# Change by change: a minibinder for a SnoaL-like domain

The target is a SnoaL-like domain-containing protein from Nocardia.

Target sequence: MWDGDLALAEQIMAPEFTLRYAQPGADLYDDIHDPATFAAAIDKFRTERPGLRFSTQGQPVVEMTAARTGIVARPYGARVVDATGAVVRDISGTDILRFEDGRIVEVWSVSGGLAGRSFYA

Starting binder: DDDDDDDDSLLMLLLRMLKFQILMMLPPGDPGETDVVEFNVNSSASDEAKKEFIDDVRDLVKAVTKVNLKVILEVNGKRYEFESTAKQ

Every structure and every binding outcome below was computed, and none has been measured.

## 1. L10V

It seems that L10V, when placed in the baseline (here, the starting design), is favorable to predicted binding. Position 10 sits near the start of the binder's first helix, where the leucine rests on the target's V62. The smaller valine keeps that contact and also meets the target's M64. Elsewhere, binder E38 gains contacts with S55 and T56, while L14 lets go of V62. A plausible reading is that a compact nonpolar side chain suits this nonpolar patch. V10 is carried forward, and this design becomes the baseline.

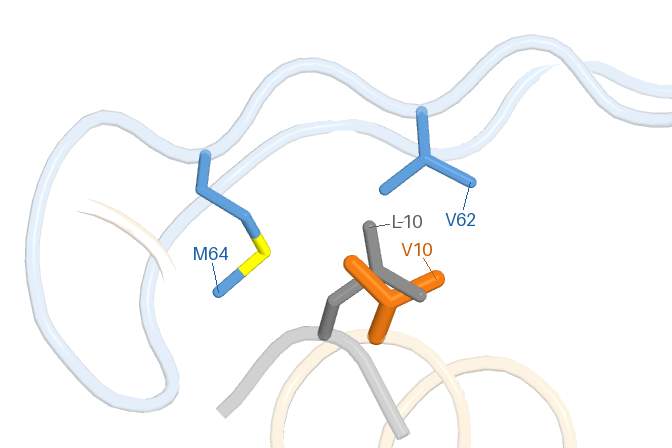
L10V in close-up, with the old side chain in gray, the new one in orange and the target's V62 and M64 in blue. In every panel, a dashed line is a polar contact in that particular model; the discussion ignores those that don't recur across predictions.

## 2. E38D and N40V

The design carrying E38D and N40V is predicted to bind the target about as well as the baseline. Both positions lie in the binder's first strand. In the baseline, E38 forms a salt bridge with the target's R53, touches S55 and hydrogen-bonds with T56 through its backbone. D38 keeps only a backbone bond to T56. N40 gives up its hydrogen bonds to T56 and R74, and V40 rests on Q59 instead. Those are sizeable losses for so little predicted effect, and the contacts don't explain why. The baseline stays as it was.

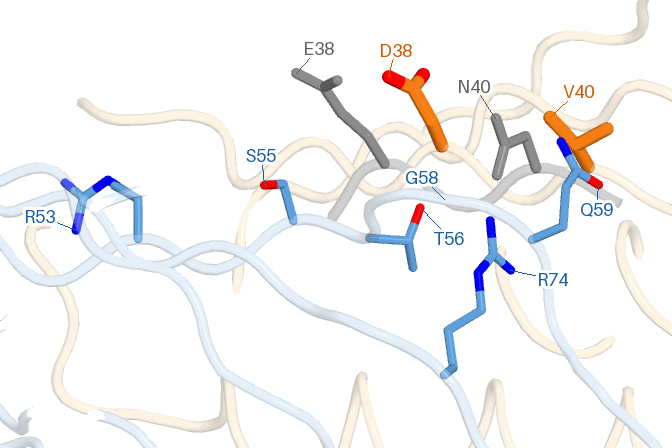
E38D and N40V in close-up, with the target's R53, S55, T56, G58, Q59 and R74.

## 3. E38T

The E38T design, modelled in complex with the target, is seemingly no different as a binder. This change tests position 38 alone. Threonine is too short and uncharged to replace the salt bridge with the target's R53, and the contact with S55 goes too. What remains is a backbone hydrogen bond to T56. The likely inference is that the charge on E38 adds little to predicted binding, perhaps because the strand's backbone still holds on. The baseline keeps E38.

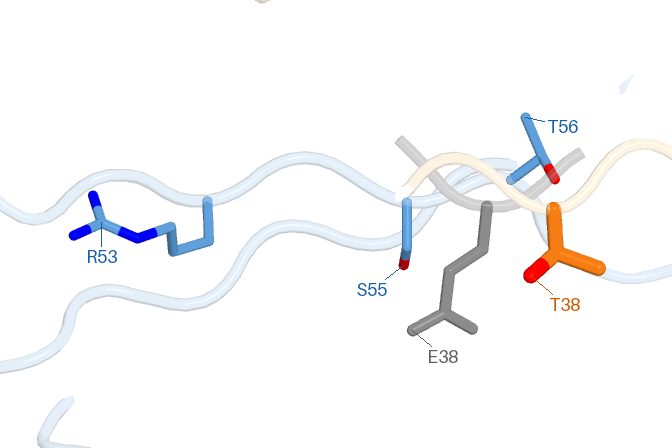
E38T in close-up, beside the target's R53, S55 and T56.

## 4. A63M

In simulations of the complex, the A63M design is predicted to bind as favorably as the baseline. A63 is in the binder's second helix, at the edge of the interface, where it only grazes the target's M1 and W2. Methionine is longer and more nonpolar, yet it finds no lasting contact of its own. A bigger side chain can only help if it has something to rest against, and here it seems to have nothing. The baseline is unchanged.

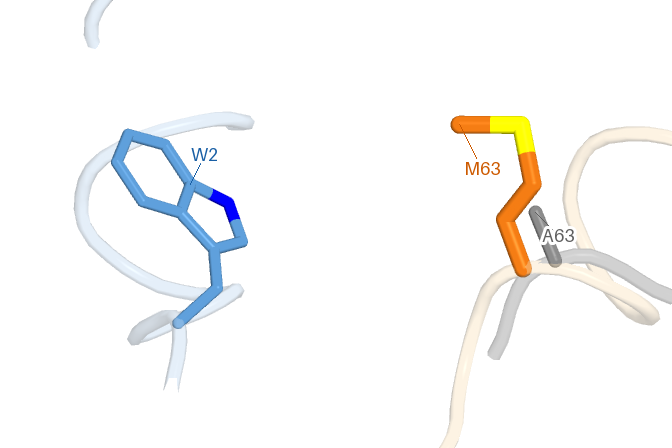
A63M in close-up, near the target's W2.

## 5. K19R, L23A and L26A

Carrying K19R, L23A and L26A, the binder is expected to attach to the target less firmly. K19 and L23 are in the first helix, and L26 is in the loop just after it. K19 touches the target's L8, Q11 and I12 and hydrogen-bonds to Q11; R19 keeps only I12. L23 covers D5, L8, A9, F38 and I42, whereas A23 meets only W2. L26 trades its contact with D5 for a backbone hydrogen bond to R46. The likeliest reason is lost nonpolar surface, though three changes made together can't be told apart. None is kept.

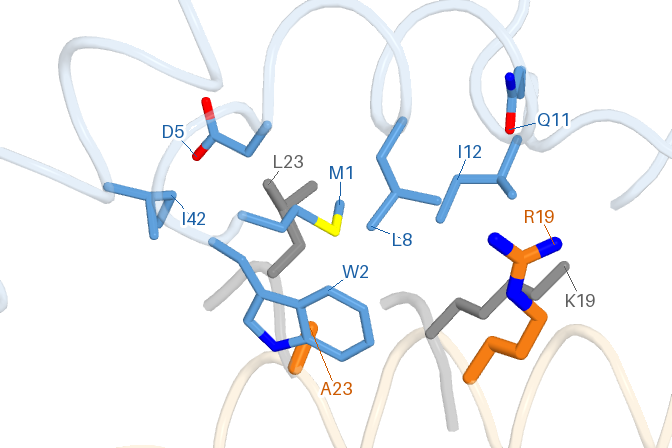
K19R and L23A in close-up, with the target's M1, W2, D5, L8, Q11, I12 and I42.

## 6. L14A and I22V

Predicted binding after L14A and I22V is weaker. Both residues are in the first helix. L14 rests on the target's P60, and the much smaller alanine reaches nothing steadily. I22 lies close to L8 without much contact, and V22 does the same. Further off, binder E38 and F39 lose contacts with S55 and T56. The shortened side chain at 14 is a reasonable suspect, but this design doesn't isolate it. The baseline stands.

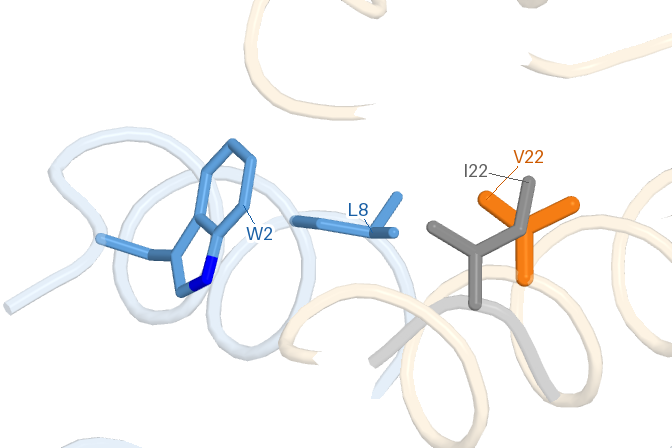
I22V in close-up, beside the target's W2 and L8.

## 7. D5K, D30F and E38L

It seems that D5K, D30F and E38L, when placed together in the baseline, are inconsequential for predicted binding. D5 and D30 are loop residues with no steady contact. K5 comes near the target's A67, while F30 lands on G51, V81, D82 and A83. At position 38, leucine loses the salt bridge with R53 and the contact with S55, keeping a backbone bond to T56. Phenylalanine's new contacts may be offset by losses elsewhere, including N40's hydrogen bonds to T56. The baseline carries on without these changes.

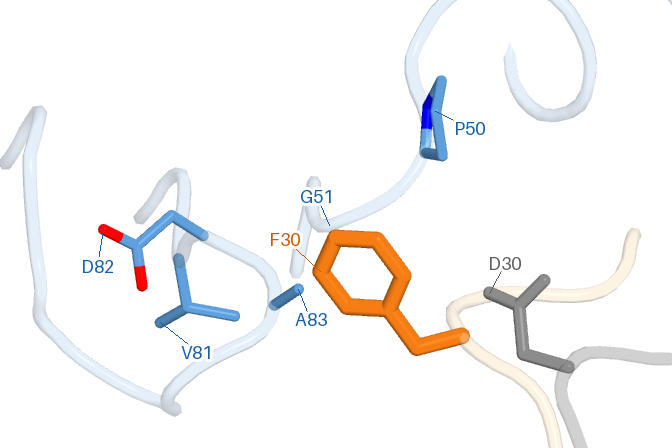
D30F in close-up, with the target's P50, G51, V81, D82 and A83.

## 8. L13Y, K19R and E38A

The design with L13Y, K19R and E38A is predicted to bind the target far worse. In the baseline, L13 sits mid-interface on the first helix, against the target's M64, V72 and F99. K19 contacts L8, Q11 and I12, and E38 pairs with R53. With all three changed, the model settles on no trustworthy arrangement, so there are no new contacts to interpret. Tyrosine's bulk and polar hydroxyl may fit poorly among those nonpolar residues, but that is only a guess. All three changes are dropped.

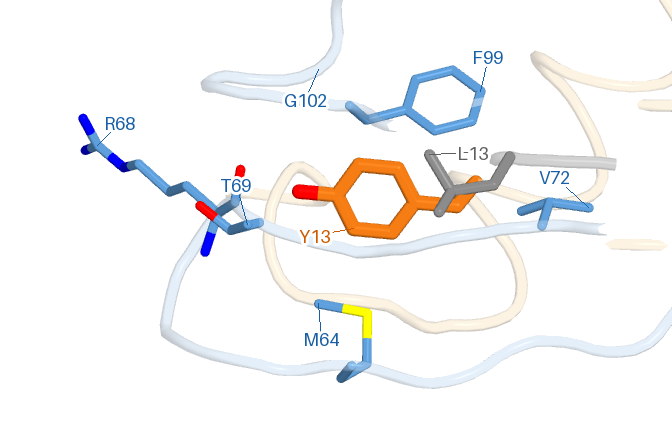
L13Y in close-up, around the target's M64, R68, T69, V72, F99 and G102.

## 9. L13I and K19R

The L13I and K19R design, modelled in complex with the target, is seemingly a much weaker binder. Yet I13 still touches the target's M64, V72 and F99, just as L13 does. R19 keeps L8 and I12 but loses Q11, both the contact and the hydrogen bond. That is a small loss beside so large a predicted drop, and the contacts don't account for it. Nor can the two changes be separated. L13 and K19 stay in the baseline.

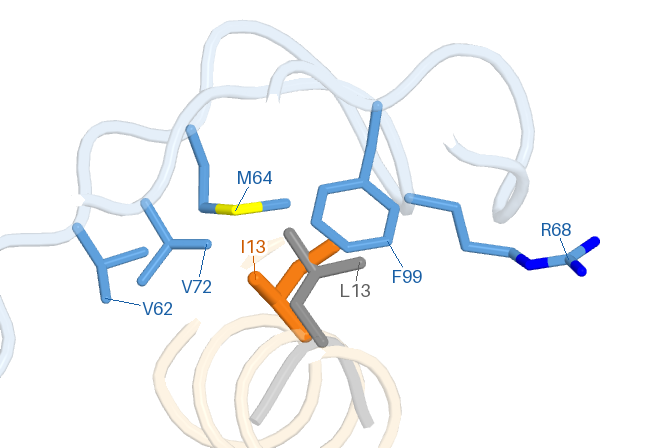
L13I in close-up, with the target's V62, M64, R68, V72 and F99.

## 10. L26A and E33Y

In simulations of the complex, the design with L26A and E33Y is predicted to bind more favorably than the baseline. Both positions are in the loop between the first helix and the first strand. L26 rests on the target's D5, and A26 shifts to R46. E33 has no steady contact in the baseline, while Y33 settles against R53. An aromatic ring is often a good partner for arginine, which may be part of the gain, though the pair can't be split. Both changes are carried into the new baseline.

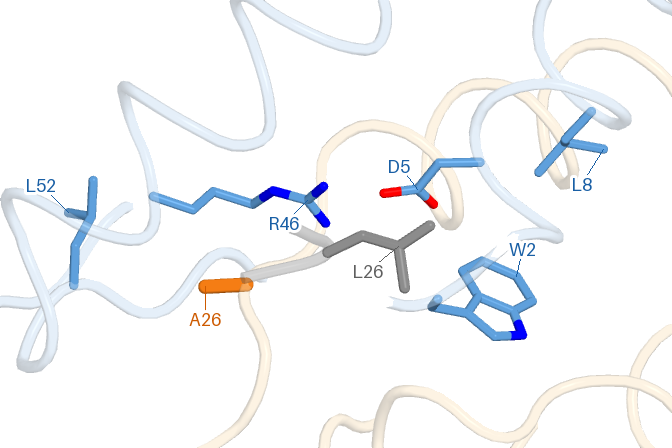
L26A in close-up, with the target's W2, D5, L8, R46 and L52.

## 11. V36N and V64Y

Carrying V36N and V64Y, the binder is expected to attach to the target less firmly. V36, in the first strand, lies near the target's S55 and T56, and N36 makes no steady contact. V64, in a loop near the binder's end, skims W2; Y64 comes close to D5, L8 and R46 without settling on any of them. Nearby, I22 loses L8, L23 loses F38 and T65 loses its hydrogen bond to W2. The larger tyrosine may be disturbing its neighbors. The baseline keeps both valines.

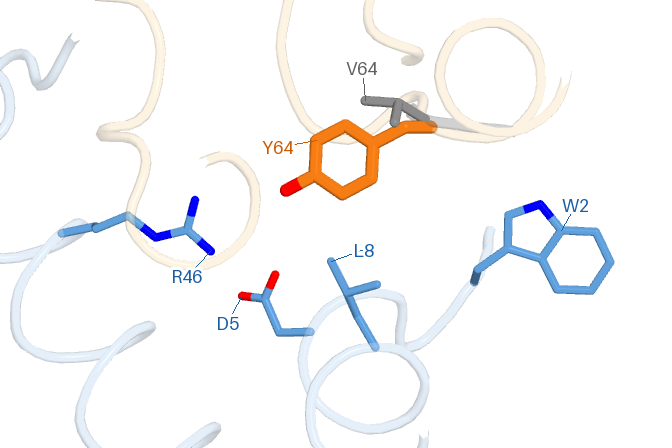
V64Y in close-up, near the target's W2, D5, L8 and R46.

## 12. M17T and F39L

Predicted binding after M17T and F39L is stronger. M17, in the first helix, touches the target's P60, V72, R74 and L97. T17 is smaller and loses only P60. F39, in the first strand, lies loosely near Q59 and R74, and L39 now rests on P60. So one nonpolar contact is given up and another takes its place, which may help keep P60 covered. Which change matters more is unknown. Both join the baseline.

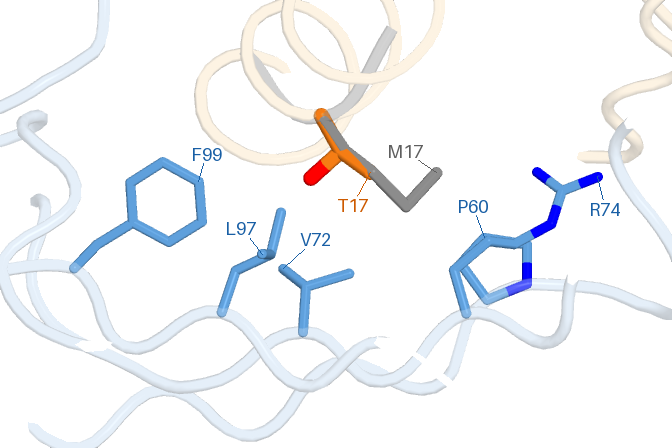
M17T in close-up, with the target's P60, V72, R74, L97 and F99.

## 13. I22P, D35K and N40Y

It seems that I22P, D35K and N40Y, when placed together in the baseline, are highly unfavorable to predicted binding. I22 touches the target's L8 from the first helix. D35 and N40 are in the first strand, the former near F54, the latter resting on Q59 with a backbone hydrogen bond to it. The model finds no dependable pose for the changed binder. Proline tends to break helices, so I22P is a natural suspect, but the other changes could contribute. The baseline doesn't move.

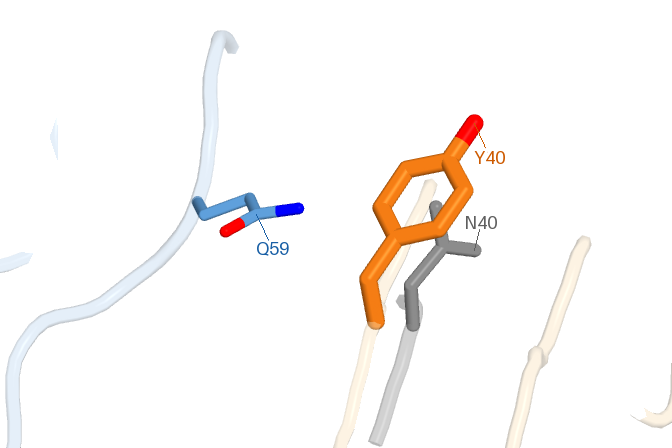
N40Y in close-up, beside the target's Q59.

## 14. M12E, I22W and N40T

The design with M12E, I22W and N40T is predicted to bind the target far worse. M12, in the first helix, touches the target's R68 and G102; E12 stays on R68 and adds a salt bridge. W22 leaves L8 for W2, and T40 swaps its backbone bond to Q59 for one to T56. The whole binder shifts, and L13 loses G70 and V72 while F20 loses I12. The bulky tryptophan may be what forces the shift, though that isn't isolated. A new salt bridge evidently doesn't rescue the prediction. The baseline remains.

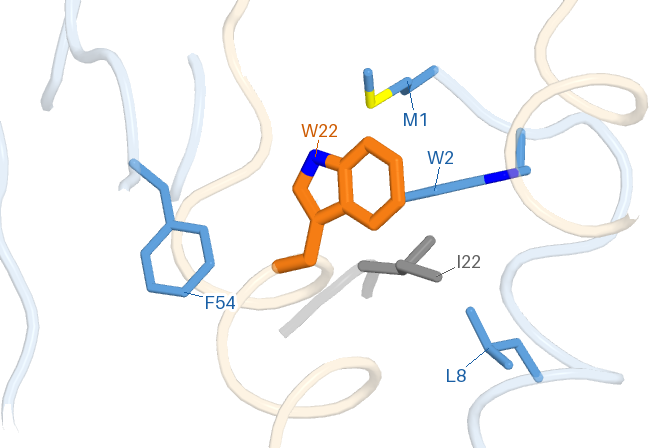
I22W in close-up, with the target's M1, W2, L8 and F54.

## 15. L23A

The L23A design, modelled in complex with the target, is seemingly a weaker binder. Here the change stands alone. L23 rests on the target's D5, A9 and I42, with a backbone hydrogen bond to R46. A23 only brushes I42 and R46. Nearby, I22 loses L8 and T65 loses its bond to W2. The simplest inference is that alanine is too small to fill this nonpolar spot. L23 stays in the baseline.

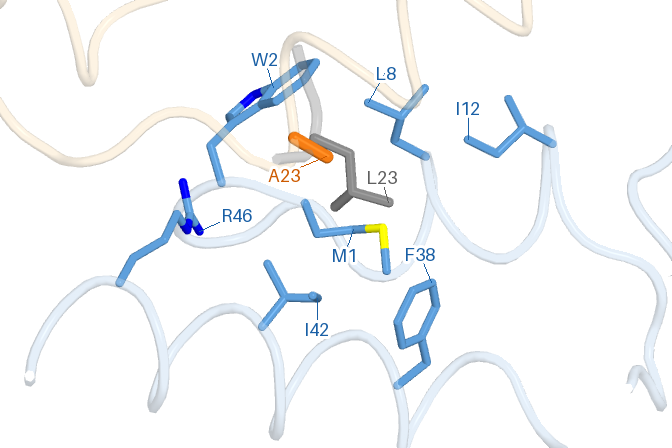
L23A in close-up, with the target's M1, W2, L8, I12, F38, I42 and R46.

## 16. Q21L and L60M

In simulations of the complex, the design with Q21L and L60M is predicted to bind as favorably as the baseline. Q21, in the first helix, touches the target's T56, and L21 spreads over F54, S55 and T56. L60, in the second helix, barely reaches L8, and M60 doesn't hold on to anything. Binder E38 also loses a backbone bond to R74. S55 and T56 are polar, so leucine may gain little from lying on them. Neither change is adopted.

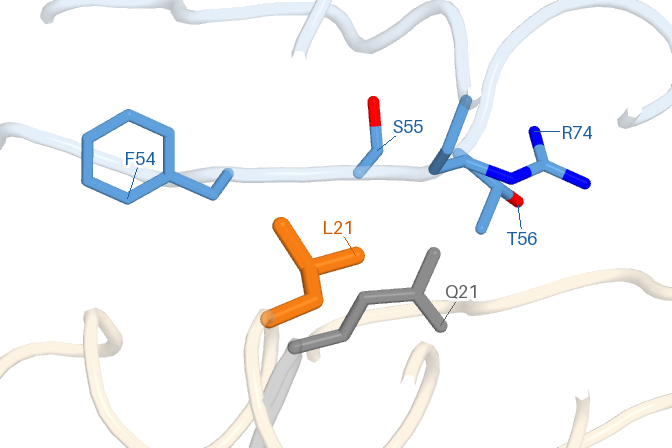
Q21L in close-up, with the target's F54, S55, T56 and R74.

## 17. S9D, L23M and S44K

Carrying S9D, L23M and S44K, the binder is expected to attach to the target more firmly. S9, at the start of the first helix, touches the target's M64 and hydrogen-bonds to the backbone of R68. D9 keeps both and now rests against R68 as well, a sensible match of opposite charges. M23 gives up D5 and the backbone bond to R46, but covers L8, A9, F38 and I42. K44, in a loop, touches nothing steadily, as S44 did. The three can't be ranked against one another. All are kept.

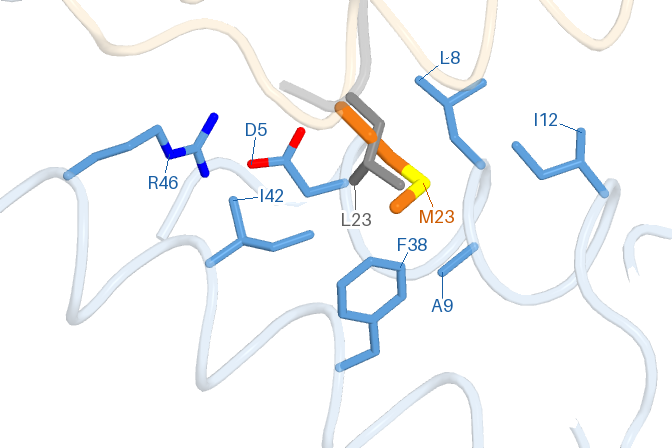
L23M in close-up, with the target's D5, L8, A9, I12, F38, I42 and R46.

## The best design

This last design is the best of the series, and its binding is predicted to be far better than the starting binder's.

Final binder: DDDDDDDDDVLMLLLRTLKFQIMMMAPPGDPGYTDVVELNVNSKASDEAKKEFIDDVRDLVKAVTKVNLKVILEVNGKRYEFESTAKQ

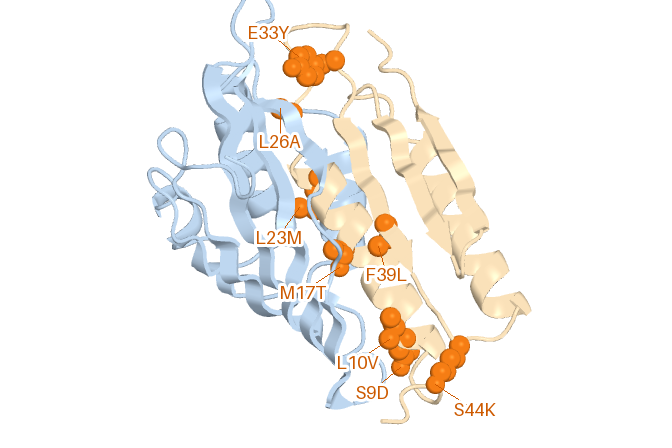
The whole final complex, with the target in pale blue, the binder in pale orange and the side chains that differ from the start as orange spheres.

## What this target wants from a binder

The predictions favor a mostly nonpolar first helix. Positions 10, 13, 14, 20 and 23 meet the target's nonpolar residues, among them V62, M64, F99, F38 and I42. Position 23 has the clearest evidence: alanine alone weakens predicted binding, while methionine appears in a design predicted to improve. Valine alone helps the prediction at 10. At 13, keep leucine, since tyrosine and isoleucine both appear in designs predicted to be much weaker, though always alongside K19R. That makes K19 worth keeping too. At 22, avoid proline and tryptophan, with the caution that neither was tried alone.

Charge and aromaticity seem useful at the edges: an acid at 9 beside R68, and tyrosine at 33 against R53, though each arrived with other changes. The first strand holds on largely through its backbone, which may be why position 38 tolerates threonine. Finally, more contact isn't automatically better. Leucine at 21 and phenylalanine at 30 both touch more of the target, yet neither design is predicted to improve.